Mutating an antibody Fv against an F5/8 type C domain-containing protein

The surface that the antibody covered on this F5/8 type C domain-containing protein was largely helical, with adjoining loops, and mixed charged side chains with hydrophobic ones. All structures and mutation effects were inferred from computer predictions, not measured.

Target: MTFNWVFSGDDNPALKRTCIDLEYSLRPRIMRFLLSRFDVDADFTNFYFDVNVDKQWVSISDKTPKEYAIKISPDFDQAINGSSFSSVA

Starting Fv: VH: EVQLVQSGAEVKKPGSSVKVSCKASGGTFSNLVLSWVRQAPGQGLEWMGVIITKSGQTNYAQKFQGRVTITADESTSTAYMELSSLRSEDTAVYYCARQPDLLDFIGSWGQGTLVTVSS VL: NFMLTQPHSVSESPGKTVTISCTRSSGDSDNFYEQWYQQRPGSAPTTVIYEFFFRRSGVPDRFSGSIDSSSNSASLTISGLKTEDEADYYCQSVDYSEKSLVFGGGTKLTVL

Backbone model:
């Protein structure tokens, strides 16, 4: 899966650190959700996500094929955006 | 289910190179994420690097940077790991390993390839 | 970057419970991404736990994973211990800044 980092303002070291911290929180959370919808042998490189850094909100990118997006778009917002990104349960 | 079958054991002299193959079946090879992991006798697992077979994009552990080359041949569904300037401490079992995605767990392991480096 | 520390060996009697720890050396984050692999002598590793506590298909439910954010550690617990559980166990995490997989040093489990 590929993250597209969306932010306002200039690229700086604090932003880079924030993106690393968000990736630590988001990547396992999203992978856990995908594994509830797909077999472990699926091609997860088909998934693209837009991460709004300022809002700390994740959306499914239009680059994600529709056949994969349809399977996860129900419940995606609740599962991924329903709690703080600072912790992994 | 993706199955990974590796090439047979090899004996090499110091200063030479080895190229280990890993043939994938049961999945779309063009979309595989494959790591190489080695294990010296009586030692732990050591990550060497990864390839995304679709793009040919690689990332190598700093310890092996400059000595390791990981490649893929989509036409044969085969990945390769080449280690150059071999030393006796490179004696190990070399595993190819499939990840569901980059920066993730290992879902499948090859059977391993013993590479022995001796004078 | 960071290291994963495991006890070198653990032992316990059949039918008992054993816990193998995996402690991250740094990374001041309460987020864990830990996996567990089993390796029997002469064999390739196999995946037993992934994504903290998911069991790989075919792994008995007496194997479980857990995390402890306050001690920066993860654990593999094997209850109802059997002699067939004698193996080396490796934890694994991800270093996102170095874009690398990180393995623990391994733990030899002996069932006596």
């Amino acid at each position: 899966m590929t993250f597209n980092w969306v932010f306002s303002g200039d690229d700086n070291p604090a932003l880079k650190r924030t993106c690393i911290d968000l990736e630590y929180s988001l990547r396992p959370r999203i992978m856990r959700f995908l594994l509830s919808r797909f077999d472990v042998d699926a091609d997860f490189t088909n998934f693209y996500f837009d991460v709004n850094v300022d809002k700390q909100w994740v959306s499914i990118s239009d680059k994600t094929p529709k056949e994969y997006a349809i399977k996860i778009s129900p419940d995606f917002d609740q599962a991924i955006n329903g709690s703080s990104f600072s912790s992994v349960a | 289910e993706v199955q990974l079958v590796q090439s047979g054991a090899e004996v090499k002299k110091p200063g030479s190179s080895v190229k280990v193959s890993c043939k994938a079946s049961g999945g779309t090879f063009s979309n595989l994420v494959l790591s190489w992991v080695r294990q010296a006798p009586g030692q732990g697992l050591e990550w060497m690097g990864v390839i995304i077979t679709k793009s040919g994009q690689t990332n190598y552990a700093q310890k092996f940077q400059g000595r390791v080359t990981i490649t893929a041949d989509e036409s044969t569904s085969t990945a390769y790991m080449e280690l150059s300037s071999l030393r006796s401490e490179d004696t190990a079992v070399y595993y190819c390993a499939r990840q569901p995605d980059l920066l993730d767990f290992i879902g499948s392991w090859g059977q391993g390839t013993l590479v022995t480096v001796s004078s | 970057n960071f290291m994963l520390t495991q006890p070198h060996s653990v032992s316990e009697s059949p039918g008992k419970t054993v816990t193998i720890s995996c402690t991250r050396s740094s990374g001041d984050s309460d987020n864990f991404y830990e996996q567990w692999y089993q390796q029997r002598p002469g064999s390739a590793p196999t995946t037993v736990i992934y994504e903290f506590f998911f069991r790989r298909s075919g792994v008995p439910d007496r194997f479980s994973g857990s995390i402890d954010s306050s001690s920066n550690s993860a654990s593999l617990t094997i209850s109802g211990l059997k002699t067939e559980d004698e193996a080396d166990y490796y934890c694994q995490s991800v270093d996102y800044s170095e874009k690398s997989l990180v393995f623990g040093g391994g733990t030899k489990l002996t069932v006596l």

Numbering is sequential along each chain, and antibody residues are marked VH or VL. Each round was compared with the baseline, the best design up to that point.

In round 1, VL F53D produced tighter predicted binding than the baseline. The starting antibody could not be placed reliably on the target, whereas the new CDR-L2 aspartate formed a salt bridge with target R32. Pairing opposite charges probably helped to fix the orientation. The mutation was carried forward.

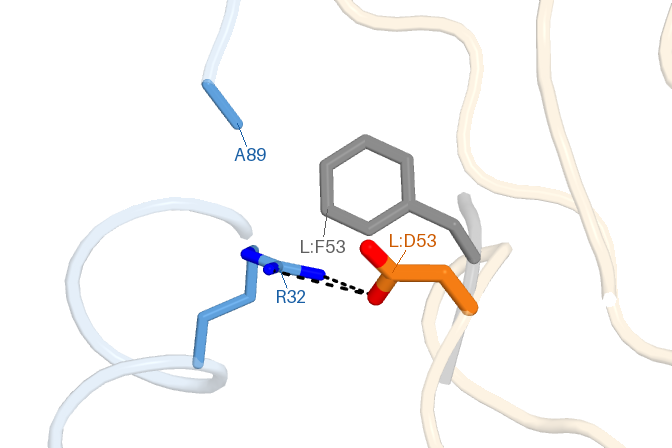
VL F53D is shown with the old side chain in gray, the new one in orange, and target R32 and A89 in blue. Only one of the repeated predictions is pictured each time, with dashes for its possible hydrogen bonds; some don't hold up in repeat predictions, and the text doesn't count them.

Once VL N31G was introduced in round 2, the antibody was predicted to bind much as before. This CDR-L1 asparagine had only grazed target Y24 and P28, and glycine just brushed target V88, so there was apparently little to lose. The asparagine stayed.

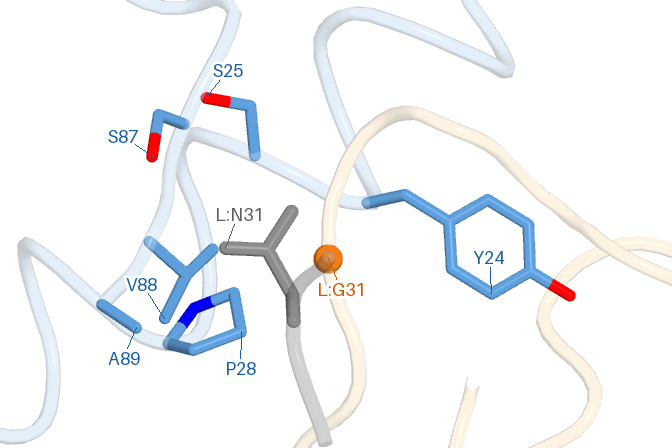
VL N31G is shown with target Y24, P28 and V88.

Round 3 examined VH G107L, which greatly enhanced predicted binding. The CDR-H3 glycine had scarcely reached target D41, while leucine rested against target V40, plausibly burying hydrophobic surface that glycine could not cover. Elsewhere, VH N31 gained a hydrogen bond to target D43 and VH L103 met target R27. Hydrogen bonds to the backbone of target A42 and F44 were lost, as was the contact of VL R56 with target V40. This variant became the baseline.

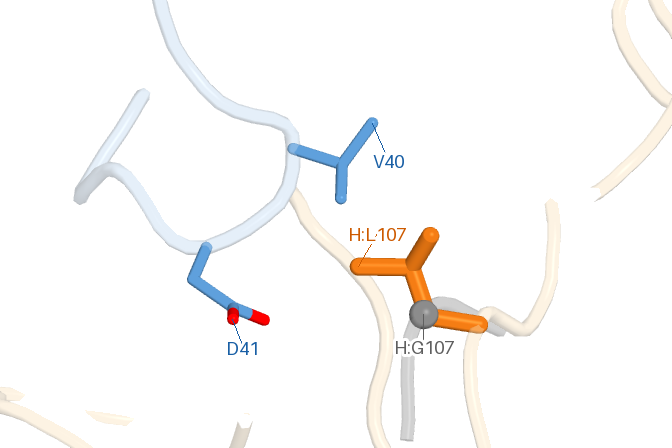
VH G107L is shown with target V40 and D41.

With VL S29N in round 4, the baseline was matched in predicted binding. Both small polar residues lay against target Y24. New contacts from VL N31 to target S25 and from VL S97 to target I20 brought no clear benefit, and the mutation was dropped.

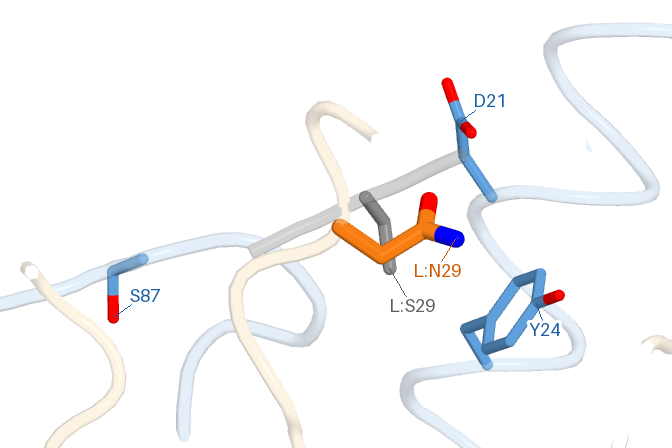
VL S29N is shown with target D21, Y24 and S87.

The thing to know about round 5, VL F52M + VL F54N + VL Y96F, was that it left the predicted interaction about as strong. VL 52 and 54 gave up most of their contact with target R32, and VL 54 and VL Y50 left target L35. VL F96 still lay against target E23, Y24 and R27, without the backbone hydrogen bond to Y24. Gains elsewhere, including a salt bridge from VL E51 to target R32, may have compensated. None of the three was kept.

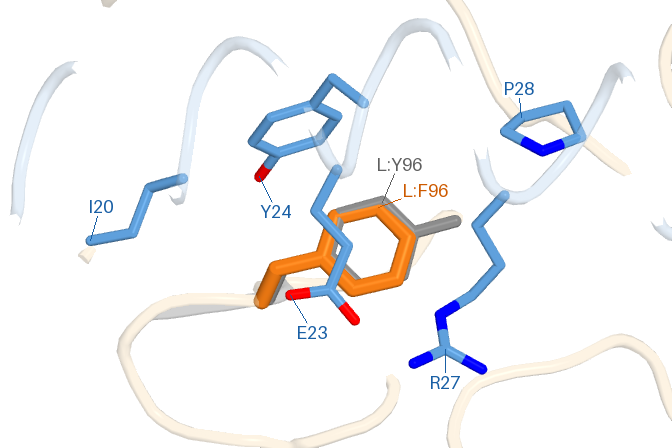
VL Y96F is shown with target E23, Y24 and R27.

In round 6, VH P100F produced far looser predicted binding than the baseline. The CDR-H3 proline had nestled against target M31 and F44, and with phenylalanine the complex had no dependable arrangement. A large, rigid ring may not have fitted there. Proline was retained.

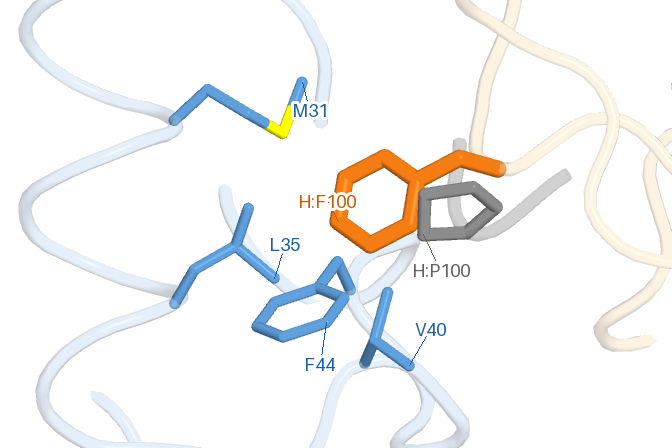
VH P100F is shown with target M31, L35, V40 and F44.

Once VH R98G was made in round 7, the antibody was predicted to bind far more loosely. The arginine had held target D41 through both a salt bridge and a hydrogen bond to its backbone. Glycine has no side chain to do either, and the antibody's placement became uncertain, suggesting that an anchor had gone. The baseline stood.

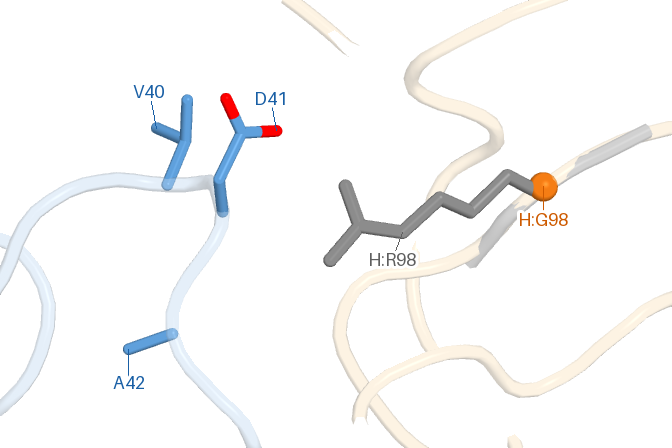
VH R98G is laid onto the earlier design's pose beside target V40, D41 and A42.

Round 8 examined VL Y96H, which diminished predicted binding. Histidine preserved this CDR-L3 position's contacts with target E23, Y24 and R27, including the backbone hydrogen bond. Farther away, VH N31 lost its hydrogen bond to target D43 and VH R98 gained one to the backbone of target V40. The contacts did not clearly explain the decline, though a smaller, more polar ring might cover the helix less well. Tyrosine stayed.

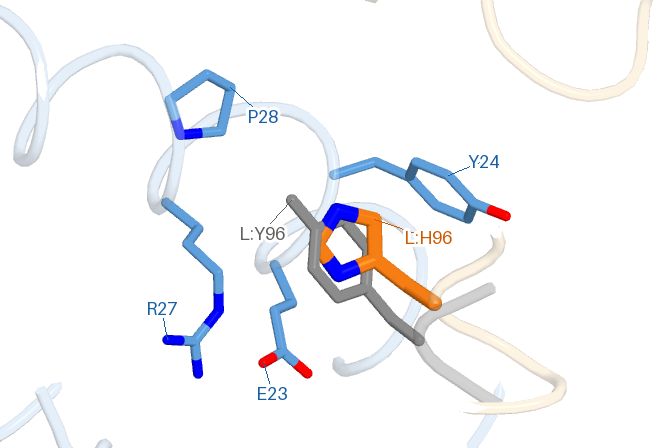
VL Y96H is shown with target E23, Y24, R27 and P28.

With VH D104S + VL D28P + VL F54W in round 9, the baseline was outperformed in predicted binding. VH 104 lost its contact with target M31. VL 28, formerly just within reach of target R17 and D21, now leaned on target Y24, while tryptophan at VL 54 covered target R32 and L35 as phenylalanine had.

In CDR-H2, VH I52 met target T45, and VH K54 gained a salt bridge to target D43 and a hydrogen bond to target N46. Losses included the salt bridge from VH D101 to target R27. Proline often stacks well on aromatic rings and tryptophan offers a broad face, but no single mutation could be credited. All three were carried forward.

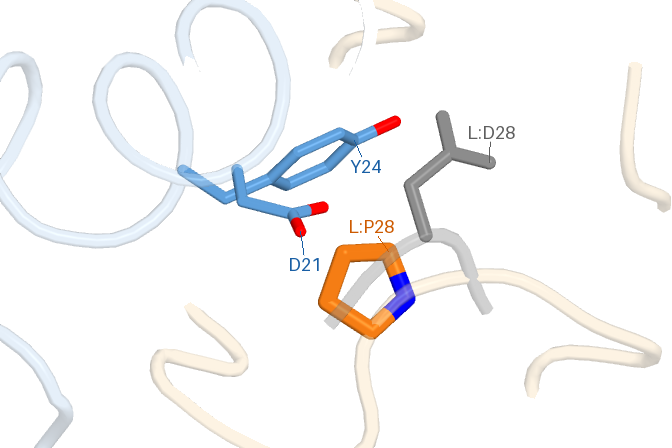
VL D28P is shown with target D21 and Y24, the old binder laid onto the new pose.

The point about VL N31Y, in round 10, was that it left predicted affinity essentially alone. Tyrosine kept the contact with target S25 and added target S86 and S87. Those serines lie in a loop near the chain's end, where flexibility may make contact less valuable. The baseline did not change.

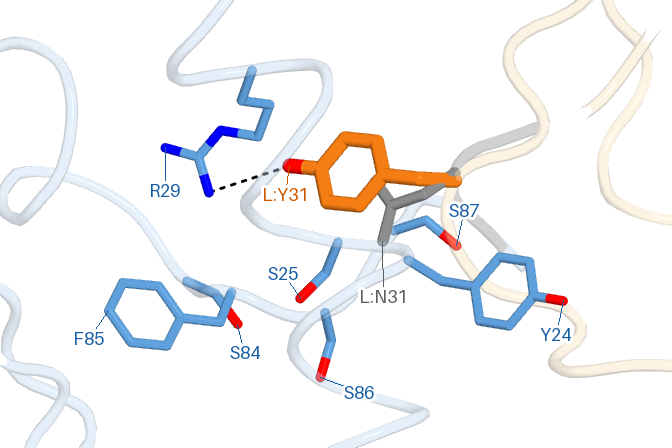
VL N31Y is shown with target S25, S86 and S87.

In round 11, VL D30S produced predicted binding equivalent to the baseline's. Aspartate had skimmed target S86 and S87, and serine skimmed only S86. The charge seemed to contribute little, and the mutation was set aside.

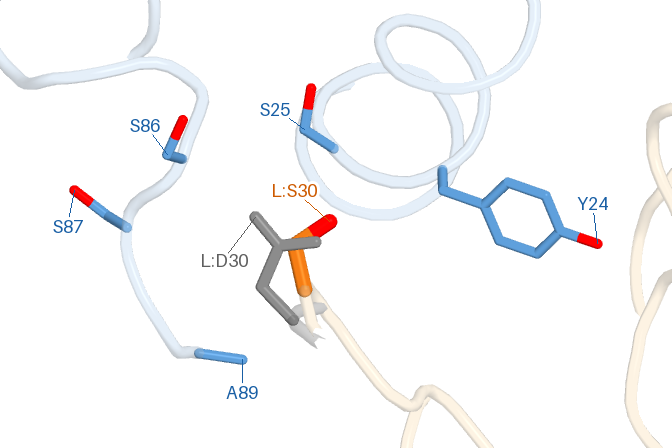
VL D30S is shown with target S86 and S87.

Once VH P100L was in place in round 12, the antibody was expected to bind about as before. Proline touched target F44 in this baseline, while leucine also reached target M31, L35 and V40. Leucine, smaller and more adaptable than phenylalanine, apparently fitted this hydrophobic patch, yet its extra contacts gave no clear advantage. Proline remained.

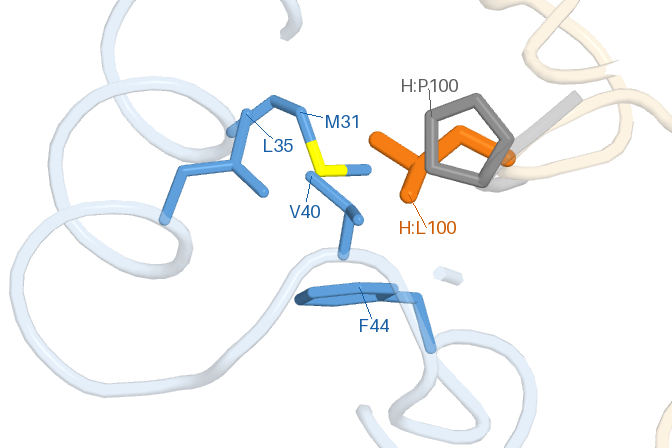
VH P100L is shown with target M31, L35, V40 and F44.

Round 13 examined VL D30N, and predicted binding was largely unaffected. Glancing contact with target S86 and S87 became glancing contact with target S86 and V88. As with serine, removing the charge at this edge made little difference, and the mutation was not kept.

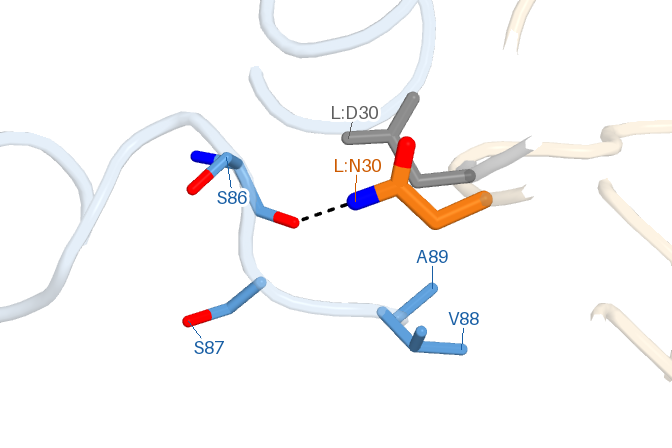
VL D30N is shown with target S86, S87 and V88.

Against VH R98F + VL D53Y + VL Y96M in round 14, the baseline remained the better predicted binder. VH F98 lost the salt bridge to target D41 and the hydrogen bond to the backbone of target V40, and VL Y53 merely grazed target R32. VL M96 still met target E23, Y24 and R27. CDR-H3 gained links to target R27, while VH K54 lost its salt bridge to target D43. The lost charge pairs were a likely cause, although the mutations' effects could not be separated.

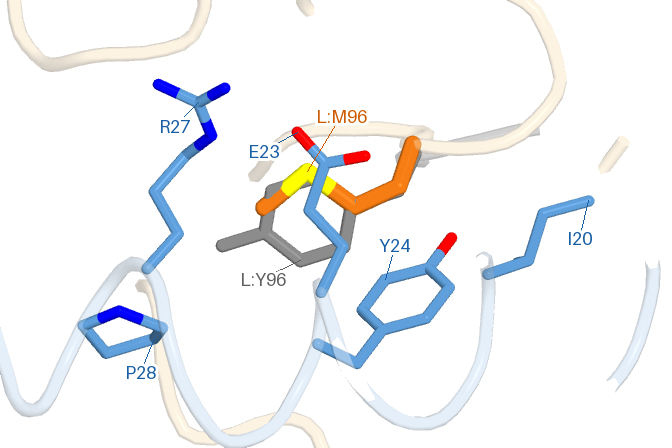
VL Y96M is shown with target E23, Y24 and R27.

The thing to note about VL S97L, in round 15, was that it hardly altered predicted affinity. Serine had sat against target I20, but leucine made only faint contact, so a larger hydrophobic side chain did not ensure a closer fit. Serine was kept.

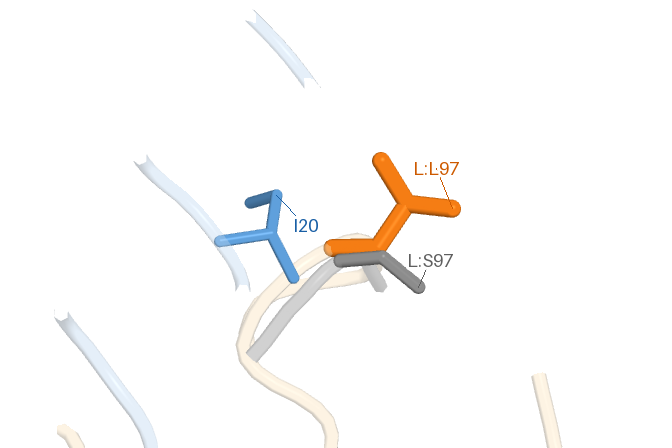
VL S97L is shown with target I20.

In round 16, VH L32F produced predicted binding on a par with the baseline. Neither residue at this CDR-H1 position made lasting contact with the target, which probably explained the result. The mutation was not adopted.

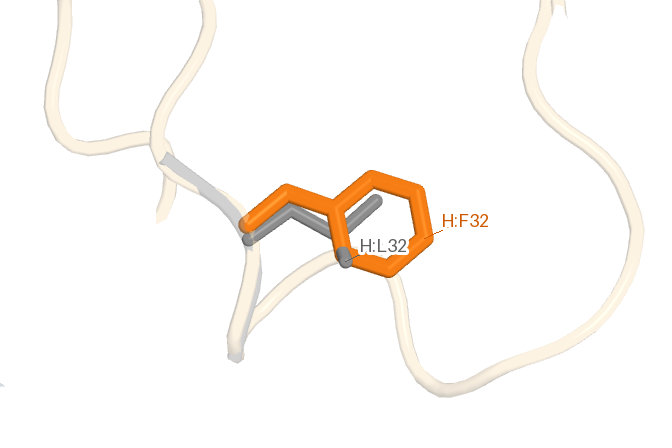
VH L32F is shown with no target residue close enough to be drawn.

The best design overall was the round 9 variant, predicted to bind far better than the start. It carried VH D104S + VH G107L + VL D28P + VL F53D + VL F54W.

Final Fv: VH: EVQLVQSGAEVKKPGSSVKVSCKASGGTFSNLVLSWVRQAPGQGLEWMGVIITKSGQTNYAQKFQGRVTITADESTSTAYMELSSLRSEDTAVYYCARQPDLLSFILSWGQGTLVTVSS VL: NFMLTQPHSVSESPGKTVTISCTRSSGPSDNFYEQWYQQRPGSAPTTVIYEFDWRRSGVPDRFSGSIDSSSNSASLTISGLKTEDEADYYCQSVDYSEKSLVFGGGTKLTVL

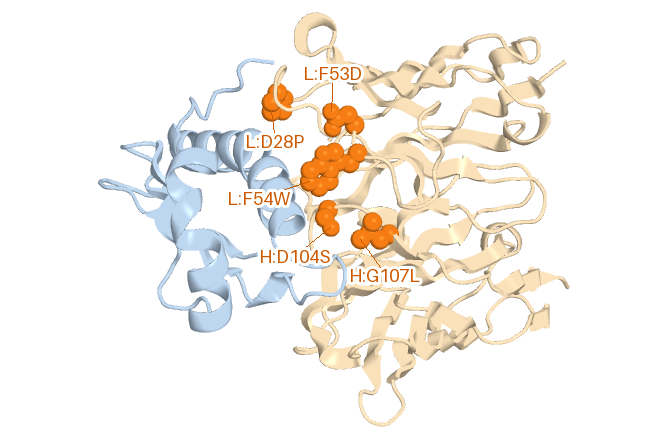
The whole final complex is shown with the target in pale blue, the binder in pale orange, and side chains that differ from the start as orange spheres.

For this target, the predictions favored complementary charges around a hydrophobic patch. The best-supported choices were aspartate at VL 53 facing target R32, arginine at VH 98 facing target D41, and leucine at VH 107 against target V40. VH K54 paired with target D43 and VH F105 covered target L35, though neither was tested by mutation. Along the helical surface, the favored design set tyrosine at VL 96 against target E23, Y24 and R27. Proline at VL 28 and tryptophan at VL 54 also lay on that surface, but were supported only as a group with serine at VH 104.

The predictions argued against removing the charges at VH 98 and VL 53, leaving glycine at VH 107, or placing histidine at VL 96. At VH 100 they accepted proline or leucine but strongly disfavored phenylalanine. They were largely indifferent to the changes tried at VL 29 to 31, VL 97 and VH 32, even where those changes added contacts.